The surface covered by this nanobody, on a DUF433 domain-containing protein from Chloroflexota, combined a nonpolar patch between helices with neighboring loops rich in arginine and threonine. The structures and outcomes described here came from computation, and remain predictions that no measurement has verified.

Target sequence: MIEKATRMSEVTVLSIDTIVSDPKIRSGRPIIAGTTLMVQDVAAHHIYRKYTPEELAAQLQLSLAQVFAALAYYYDHKDEIDAQIEENDRLIREAKEKGFGQRHPPVLR

Starting nanobody: EVQLVESGGGLVQPGGSLRLSCAASGSTRNGMDMAWYRQAPGKGRELVAGIDPFFDTTYADSVKGRFTISRDNAKNTLYLQMNSLRPEDTAVYYCAFSEDGDDEGGEYDYWGQGTLVTVSS

The predicted pose of the binder on its target:
Amino acid sequence: MIEKATRMSEVTVLSIDTIVSDPKIRSGRPIIAGTTLMVQDVAAHHIYRKYTPEELAAQLQLSLAQVFAALAYYYDHKDEIDAQIEENDRLIREAKEKGFGQRHPPVLR
Amino acid sequence: EVQLVESGGGLVQPGGSLRLSCAASGSTRNGMDMAWYRQAPGKGRELVAGIDPFFDTTYADSVKGRFTISRDNAKNTLYLQMNSLRPEDTAVYYCAFSEDGDDEGGEYDYWGQGTLVTVSS
Repeated sequence: MIEKATRMSEVTVLSIDTIVSDPKIRSGRPIIAGTTLMVQDVAAHHIYRKYTPEELAAQLQLSLAQVFAALAYYYDHKDEIDAQIEENDRLIREAKEKGFGQRHPPVLR
Repeated sequence: EVQLVESGGGLVQPGGSLRLSCAASGSTRNGMDMAWYRQAPGKGRELVAGIDPFFDTTYADSVKGRFTISRDNAKNTLYLQMNSLRPEDTAVYYCAFSEDGDDEGGEYDYWGQGTLVTVSS
């Protein structure tokens, strides 16, 4: 069946669903769908470590589309993501001062 | 589900070297944190080295400068190059993979069965 497009403003919104949030992965921070790679880390390595999008794609086993989607999402939400990074860094420092946050083997049952 | 299989353990003289490998199969995802742990006879399991998806590493003080952790994301494989081995390094070595590295508790989700490293004259 052929779907008829609705003629309001003559714009059909097309979506990219490459960037997702899953509360079970990275505490719900934005990730690339199908991975556990955070948008903030991809962006930080591009901006501060000077990796090109092509280098990131090869190193992380991602498509260029995935890398560019992460960079686009970061810049579109920069203030929010930067605040999340700063809050996470604060929490990590606080946990280390109290002896929390070290990795341990899971309890085996 | 992810299955991890370690290899490369064995008997080696003090001062020698070994290279451990950990192969992952199953429902792996890009972006997992990975680590090596070890457990000596009669002791608790301890972290040896960790590496994140961007190759940033951490090491236990006891192995810094002697051991090198690395990973190959295309092969979903984790490595540990162990140089200048000492009798105190004798242990069963386990690899571990996690999808959420800095979560409360810091627990790894998947564990291998271990590979024995014995450092003896």

Numbering runs sequentially along each chain, without an antibody scheme. Substitutions always belong to the binder, whose binding loops are CDR1, CDR2 and CDR3. The starting nanobody served as the first working design.

The complex with the first candidate, E99D+E107A, was predicted to hold about as tightly as the working design. In CDR3, position 99 only grazed target I25 and T36 with either acid. Position 107 traded a brush with target H104 for a backbone hydrogen bond to target R103. Neither glutamate appeared essential, and the working design stayed.

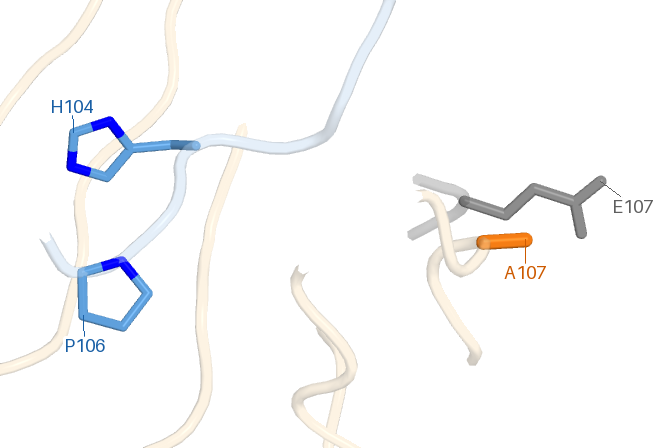
E107A near target H104 and P106, with the old side chain gray, the new one orange and target residues blue. In every panel, a dashed line is a polar contact in that particular model; the text counts only contacts that most of the models share.

Consider D103E+G106D, which tended to leave predicted binding alone and was not kept. Both new CDR3 acids barely reached target R103. Binder M32 lost its backbone hydrogen bond to target T36, and binder D33 its salt bridge with target R26, suggesting that these links were dispensable or offset.

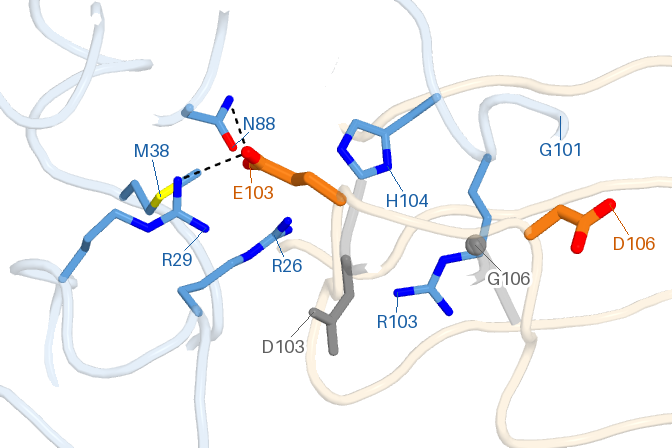
D103E+G106D near target R26, R103 and H104, with the old binder laid onto the new pose.

Against the working design, F54L+Y108T lost on predicted affinity. Binder F54, in CDR2, had nestled among target L37, D41, V42, H45, L56 and L60, whereas leucine reached only H45, L56 and L60. Binder Y108 had rested against target R103, which threonine did not. The binder shifted and found other contacts, but these apparently could not replace the aromatic packing.

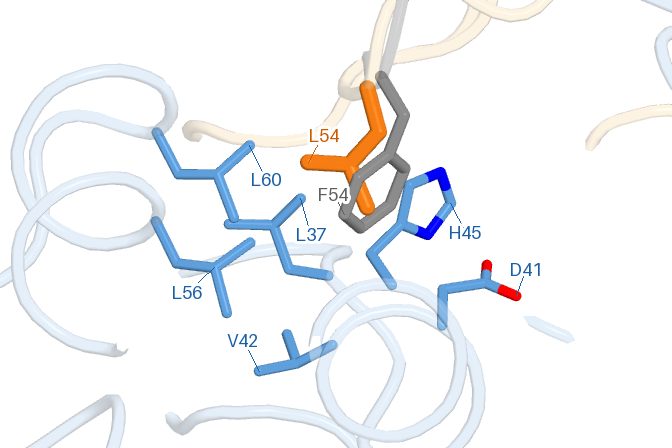
F54L among target L37, D41, V42, H45, L56 and L60.

When N30W+G106Q was modeled, the complex was destabilized, with no reliable placement for the binder. In CDR1, N30 had lain against target T35 and hydrogen-bonded to T36 and the backbone of L60 and Q61. A bulky tryptophan probably could not reproduce that polar fit, although the substitution at the lightly engaged position 106 may have contributed.

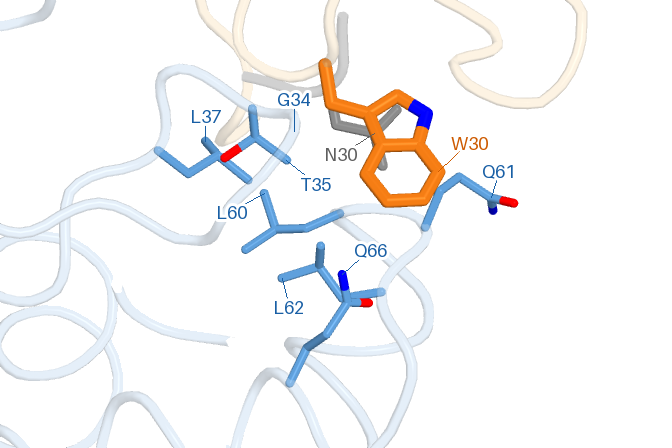
N30W near target T35, L60 and Q61.

With R29H+E99Q introduced, predicted affinity fell, and the binder's position became uncertain. Binder R29, in CDR1, had packed against target T36, while binder E99 had hardly touched the target. Losing arginine's long, flexible chain was a plausible cause, but an unproven one.

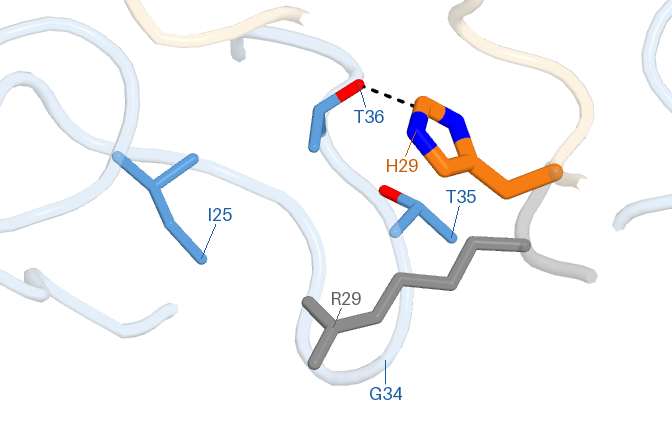
R29H near target I25, T35 and T36.

Applied to the working design, R29Q+G101D strongly disfavored binding in the model, leaving no trustworthy arrangement to inspect. Besides replacing the arginine that lay on target T36, it put a side chain on binder G101, which skimmed target R26. Glycine permits backbone shapes that other residues resist, so CDR3 may have been strained.

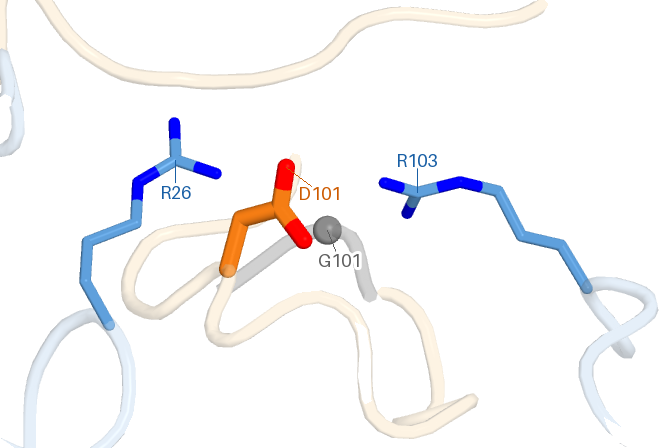
G101D near target R26 and R103, with the variant laid onto the earlier design's pose.

The F54R+S98H candidate was expected to bind far less tightly than the working design, and could not be placed with confidence. Arginine brought a charge to the largely nonpolar patch around target L37, V42, L56 and L60, a likely mismatch. Histidine also added bulk where binder S98 had just reached target R103.

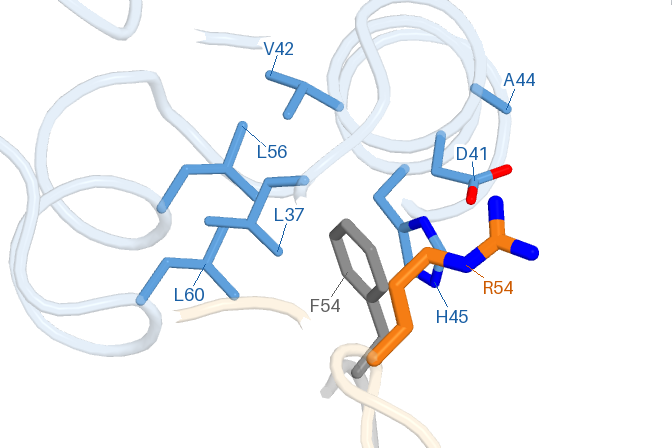
F54R near target L37, V42, L56 and L60, with the variant laid onto the earlier design's pose.

Consider F54I+F55I, which tended to worsen predicted binding. Binder I54 touched target D41, H45, Y51 and L60 but missed L37, V42 and L56, while position 55 loosened its packing on target Q59. A new hydrogen bond from binder S98 to target R103 did not compensate. Hydrophobicity alone seemed insufficient without the reach of a flat ring.

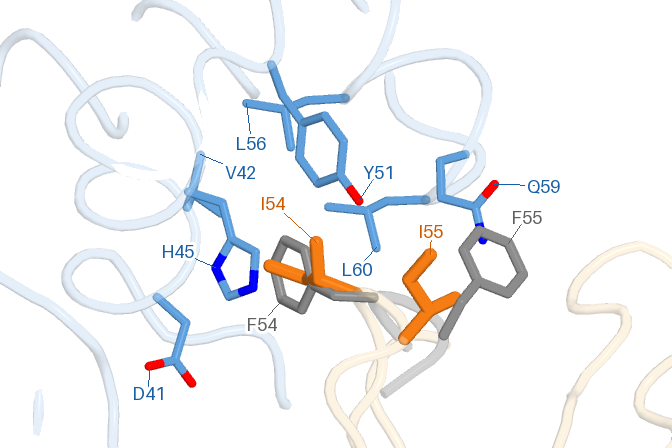
F54I+F55I near target V42, H45, Y51, L56, Q59 and L60.

Against the working design, E107K+Y108G roughly tied on predicted affinity and was set aside. The binder shifted, its new lysine grazed target K24, and it lost both the tyrosine's packing on target R103 and the M32 bond to target T36. Y108 thus looked expendable here, making position 54 the likelier culprit in F54L+Y108T.

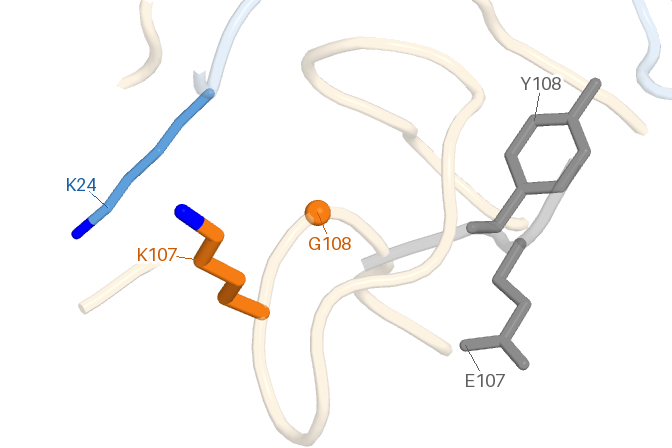
E107K+Y108G near target K24, with the old binder laid onto the new pose.

When F54V+F55Y was modeled, the complex was destabilized, and no dependable binding geometry emerged. Valine was probably too short to span the target patch from L37 to L60. The effect of adding a hydroxyl to the ring beside target Q59 could not be separated out.

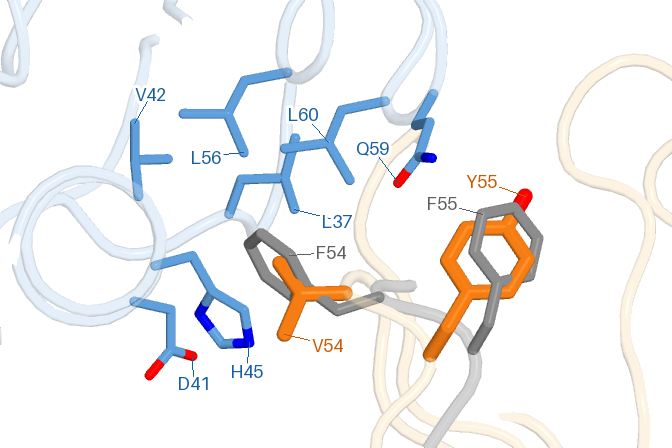
F54V+F55Y near target L37, V42, H45, L56, Q59 and L60.

With D33P+D100T introduced, predicted affinity rose, and this candidate became the working design. Proline gave up the CDR1 salt bridge with target R26, and binder G31 also lost its bond to that residue. In CDR3, the aspartate's hydrogen bond to the target R26 backbone became a backbone-to-backbone bond from T100. Main-chain pairing, or a CDR1 stiffened by proline, may have outweighed the lost charge attraction.

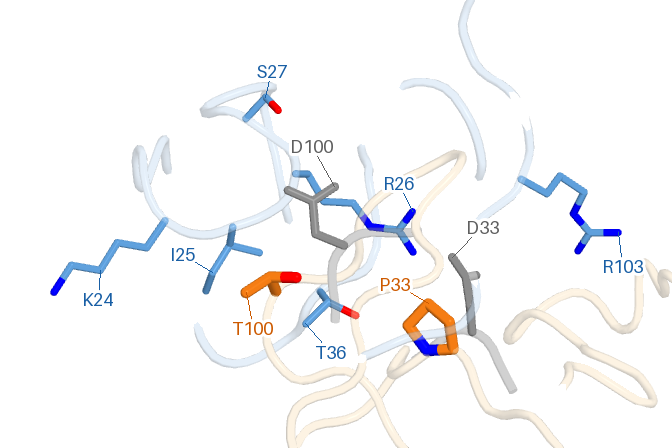
D33P+D100T near target I25, R26, S27 and T36.

Applied to the new working design, F55G+D102E favored predicted binding and was carried forward. Binder D102 had barely met target R26, but glutamate, longer by a methylene, hydrogen-bonded to target S27 and formed a salt bridge with target R29. Glycine gave up most of the contact with target Q59, yet the binder resettled so that its P53 backbone bonded to that residue. Either substitution could have helped.

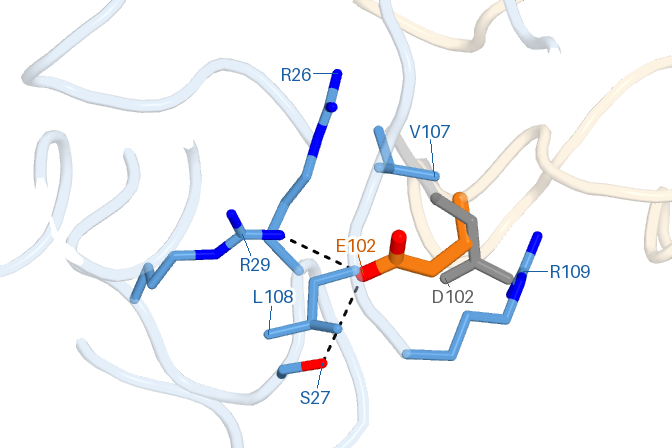
D102E near target R26, S27 and R29.

The complex with P53A+T58D was predicted to hold more tightly than the working design, which this candidate replaced. In CDR2, alanine lost proline's packing on target L37 but kept the backbone bond to target Q59. Position 58, previously without a steady contact, now packed against target Q102 and R103. An acid plausibly suited the nearby arginine, although no salt bridge appeared.

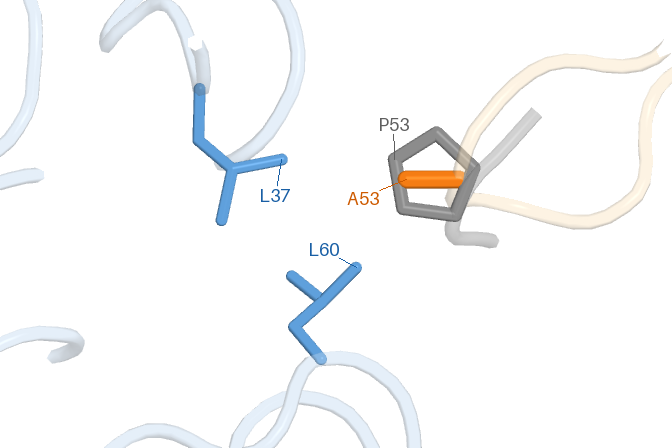
P53A near target L37 and L60.

Consider N30Q+T100E, which tended to weaken predicted binding. Glutamine retained contacts with target T35, T36 and Q61 but missed the L60 backbone, and binder E100 still paired with the target R26 backbone. As the binder shifted, however, its G101 let go of target R26 and its E102 of target S27 and R29. Longer side chains may have pushed the loops out of alignment.

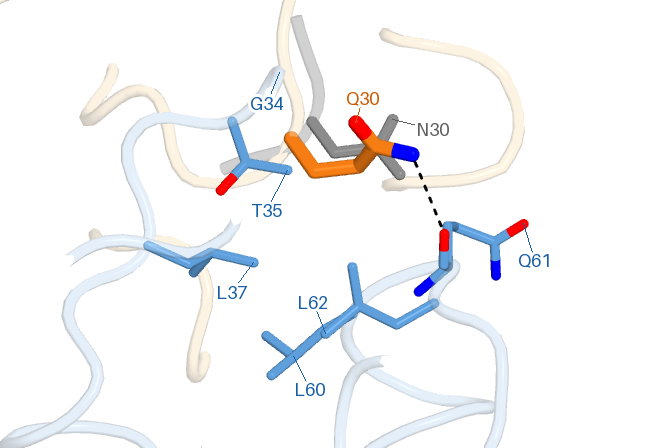
N30Q near target T35, L60 and Q61.

Against the working design, R29Y+G101A lost heavily on predicted affinity. Tyrosine packed on target T35 and T36, but alanine lost the glycine's backbone bond to target R26. The binder moved, and its N30 lost its hold on target T35, T36 and Q61. New polar contacts from CDR2 apparently could not repay that disruption.

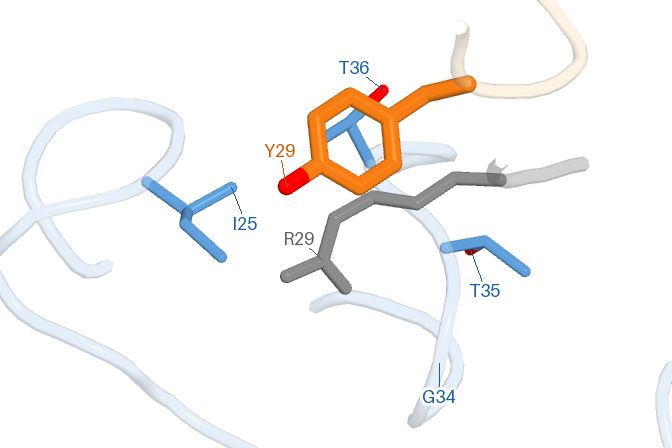
R29Y near target I25, T35 and T36.

When E102P+Y108V was modeled, the complex was destabilized. Proline, lacking both a charge and a backbone NH, left target R26, S27 and R29 for I92 and L108, while valine lost the tyrosine's packing and hydrogen bond with target R103. Binder D103 picked up the salt bridge to target R29, but binder T100 and G101 released target R26. Charge pairing alone seemed unable to rescue the displaced loop.

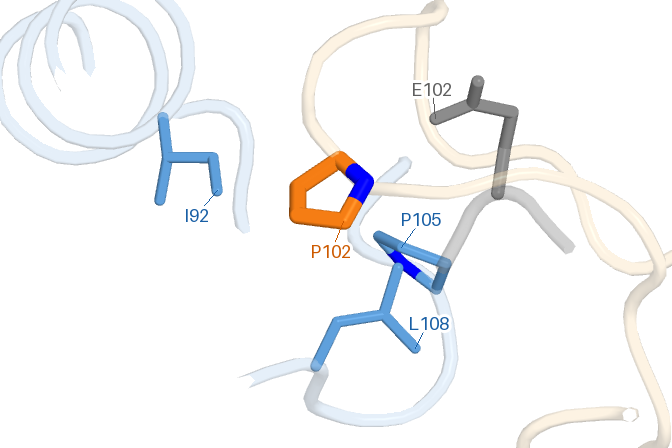
E102P near target I92 and L108, with the old binder laid onto the new pose.

With G101A+E104K introduced, predicted affinity fell sharply. Alanine kept the backbone bond to target R26 this time, so losing that bond could not explain every setback at position 101. Lysine lost the glutamate's faint contact with target Q102 and R103, perhaps through charge repulsion. The binder shifted, and its R29 and N30 came away from target T36, suggesting that changes in CDR3 could unsettle CDR1.

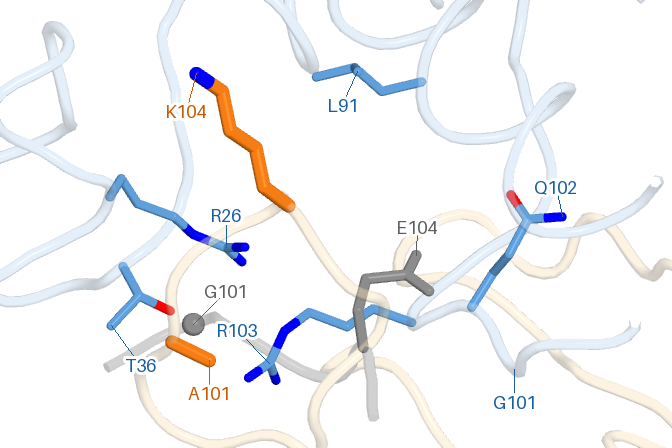
G101A+E104K near target R26, T36, Q102 and R103.

Applied to the working design, F54P+E102F strongly disfavored predicted binding, and the model found no convincing placement. The pair removed both the aromatic ring on the target's helical patch and the acid that engaged target S27 and R29. Either loss could have been responsible.

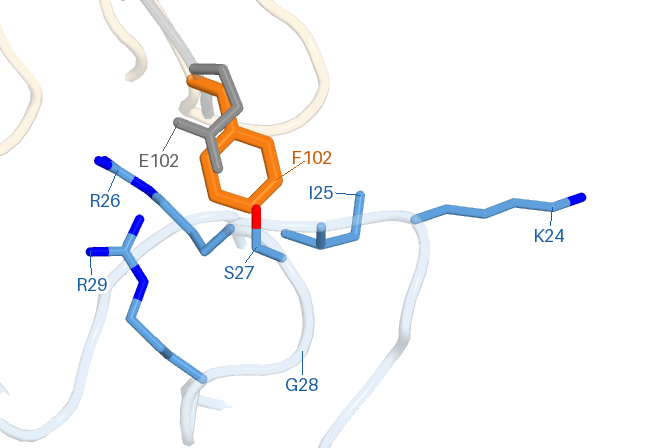
E102F near target R26, S27 and R29, with the variant laid onto the earlier design's pose.

The best design overall carried D33P+P53A+F55G+T58D+D100T+D102E. It was predicted to bind far better than the starting nanobody, with moderate confidence in the modeled interface.

Final nanobody: EVQLVESGGGLVQPGGSLRLSCAASGSTRNGMPMAWYRQAPGKGRELVAGIDAFGDTDYADSVKGRFTISRDNAKNTLYLQMNSLRPEDTAVYYCAFSETGEDEGGEYDYWGQGTLVTVSS

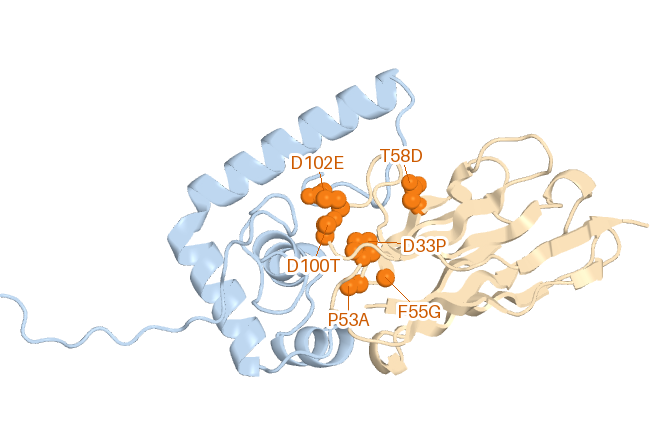
The final complex, with the target pale blue, the binder pale orange and side chains that differ from the start as orange spheres.

Because substitutions came in pairs, preferences at single positions remained inferences. The predictions favored phenylalanine at binder position 54, spread across target L37, V42, H45, L56 and L60. In CDR1, they favored arginine at 29 against target T36, and asparagine at 30 reaching the target L60 and Q61 backbone. In CDR3, they favored threonine at 100 and glycine at 101, bonding through their backbones to target R26, followed by glutamate at 102 for target S27 and R29.

Around this core, the model favored proline at binder position 33, small residues at 53 and 55, and aspartate at 58, with binder D56 retained opposite target R49. It disfavored candidates that put aliphatic or charged residues at 54, replaced R29, enlarged N30, added a side chain at 101 or removed the acid at 102, even when new contacts formed elsewhere.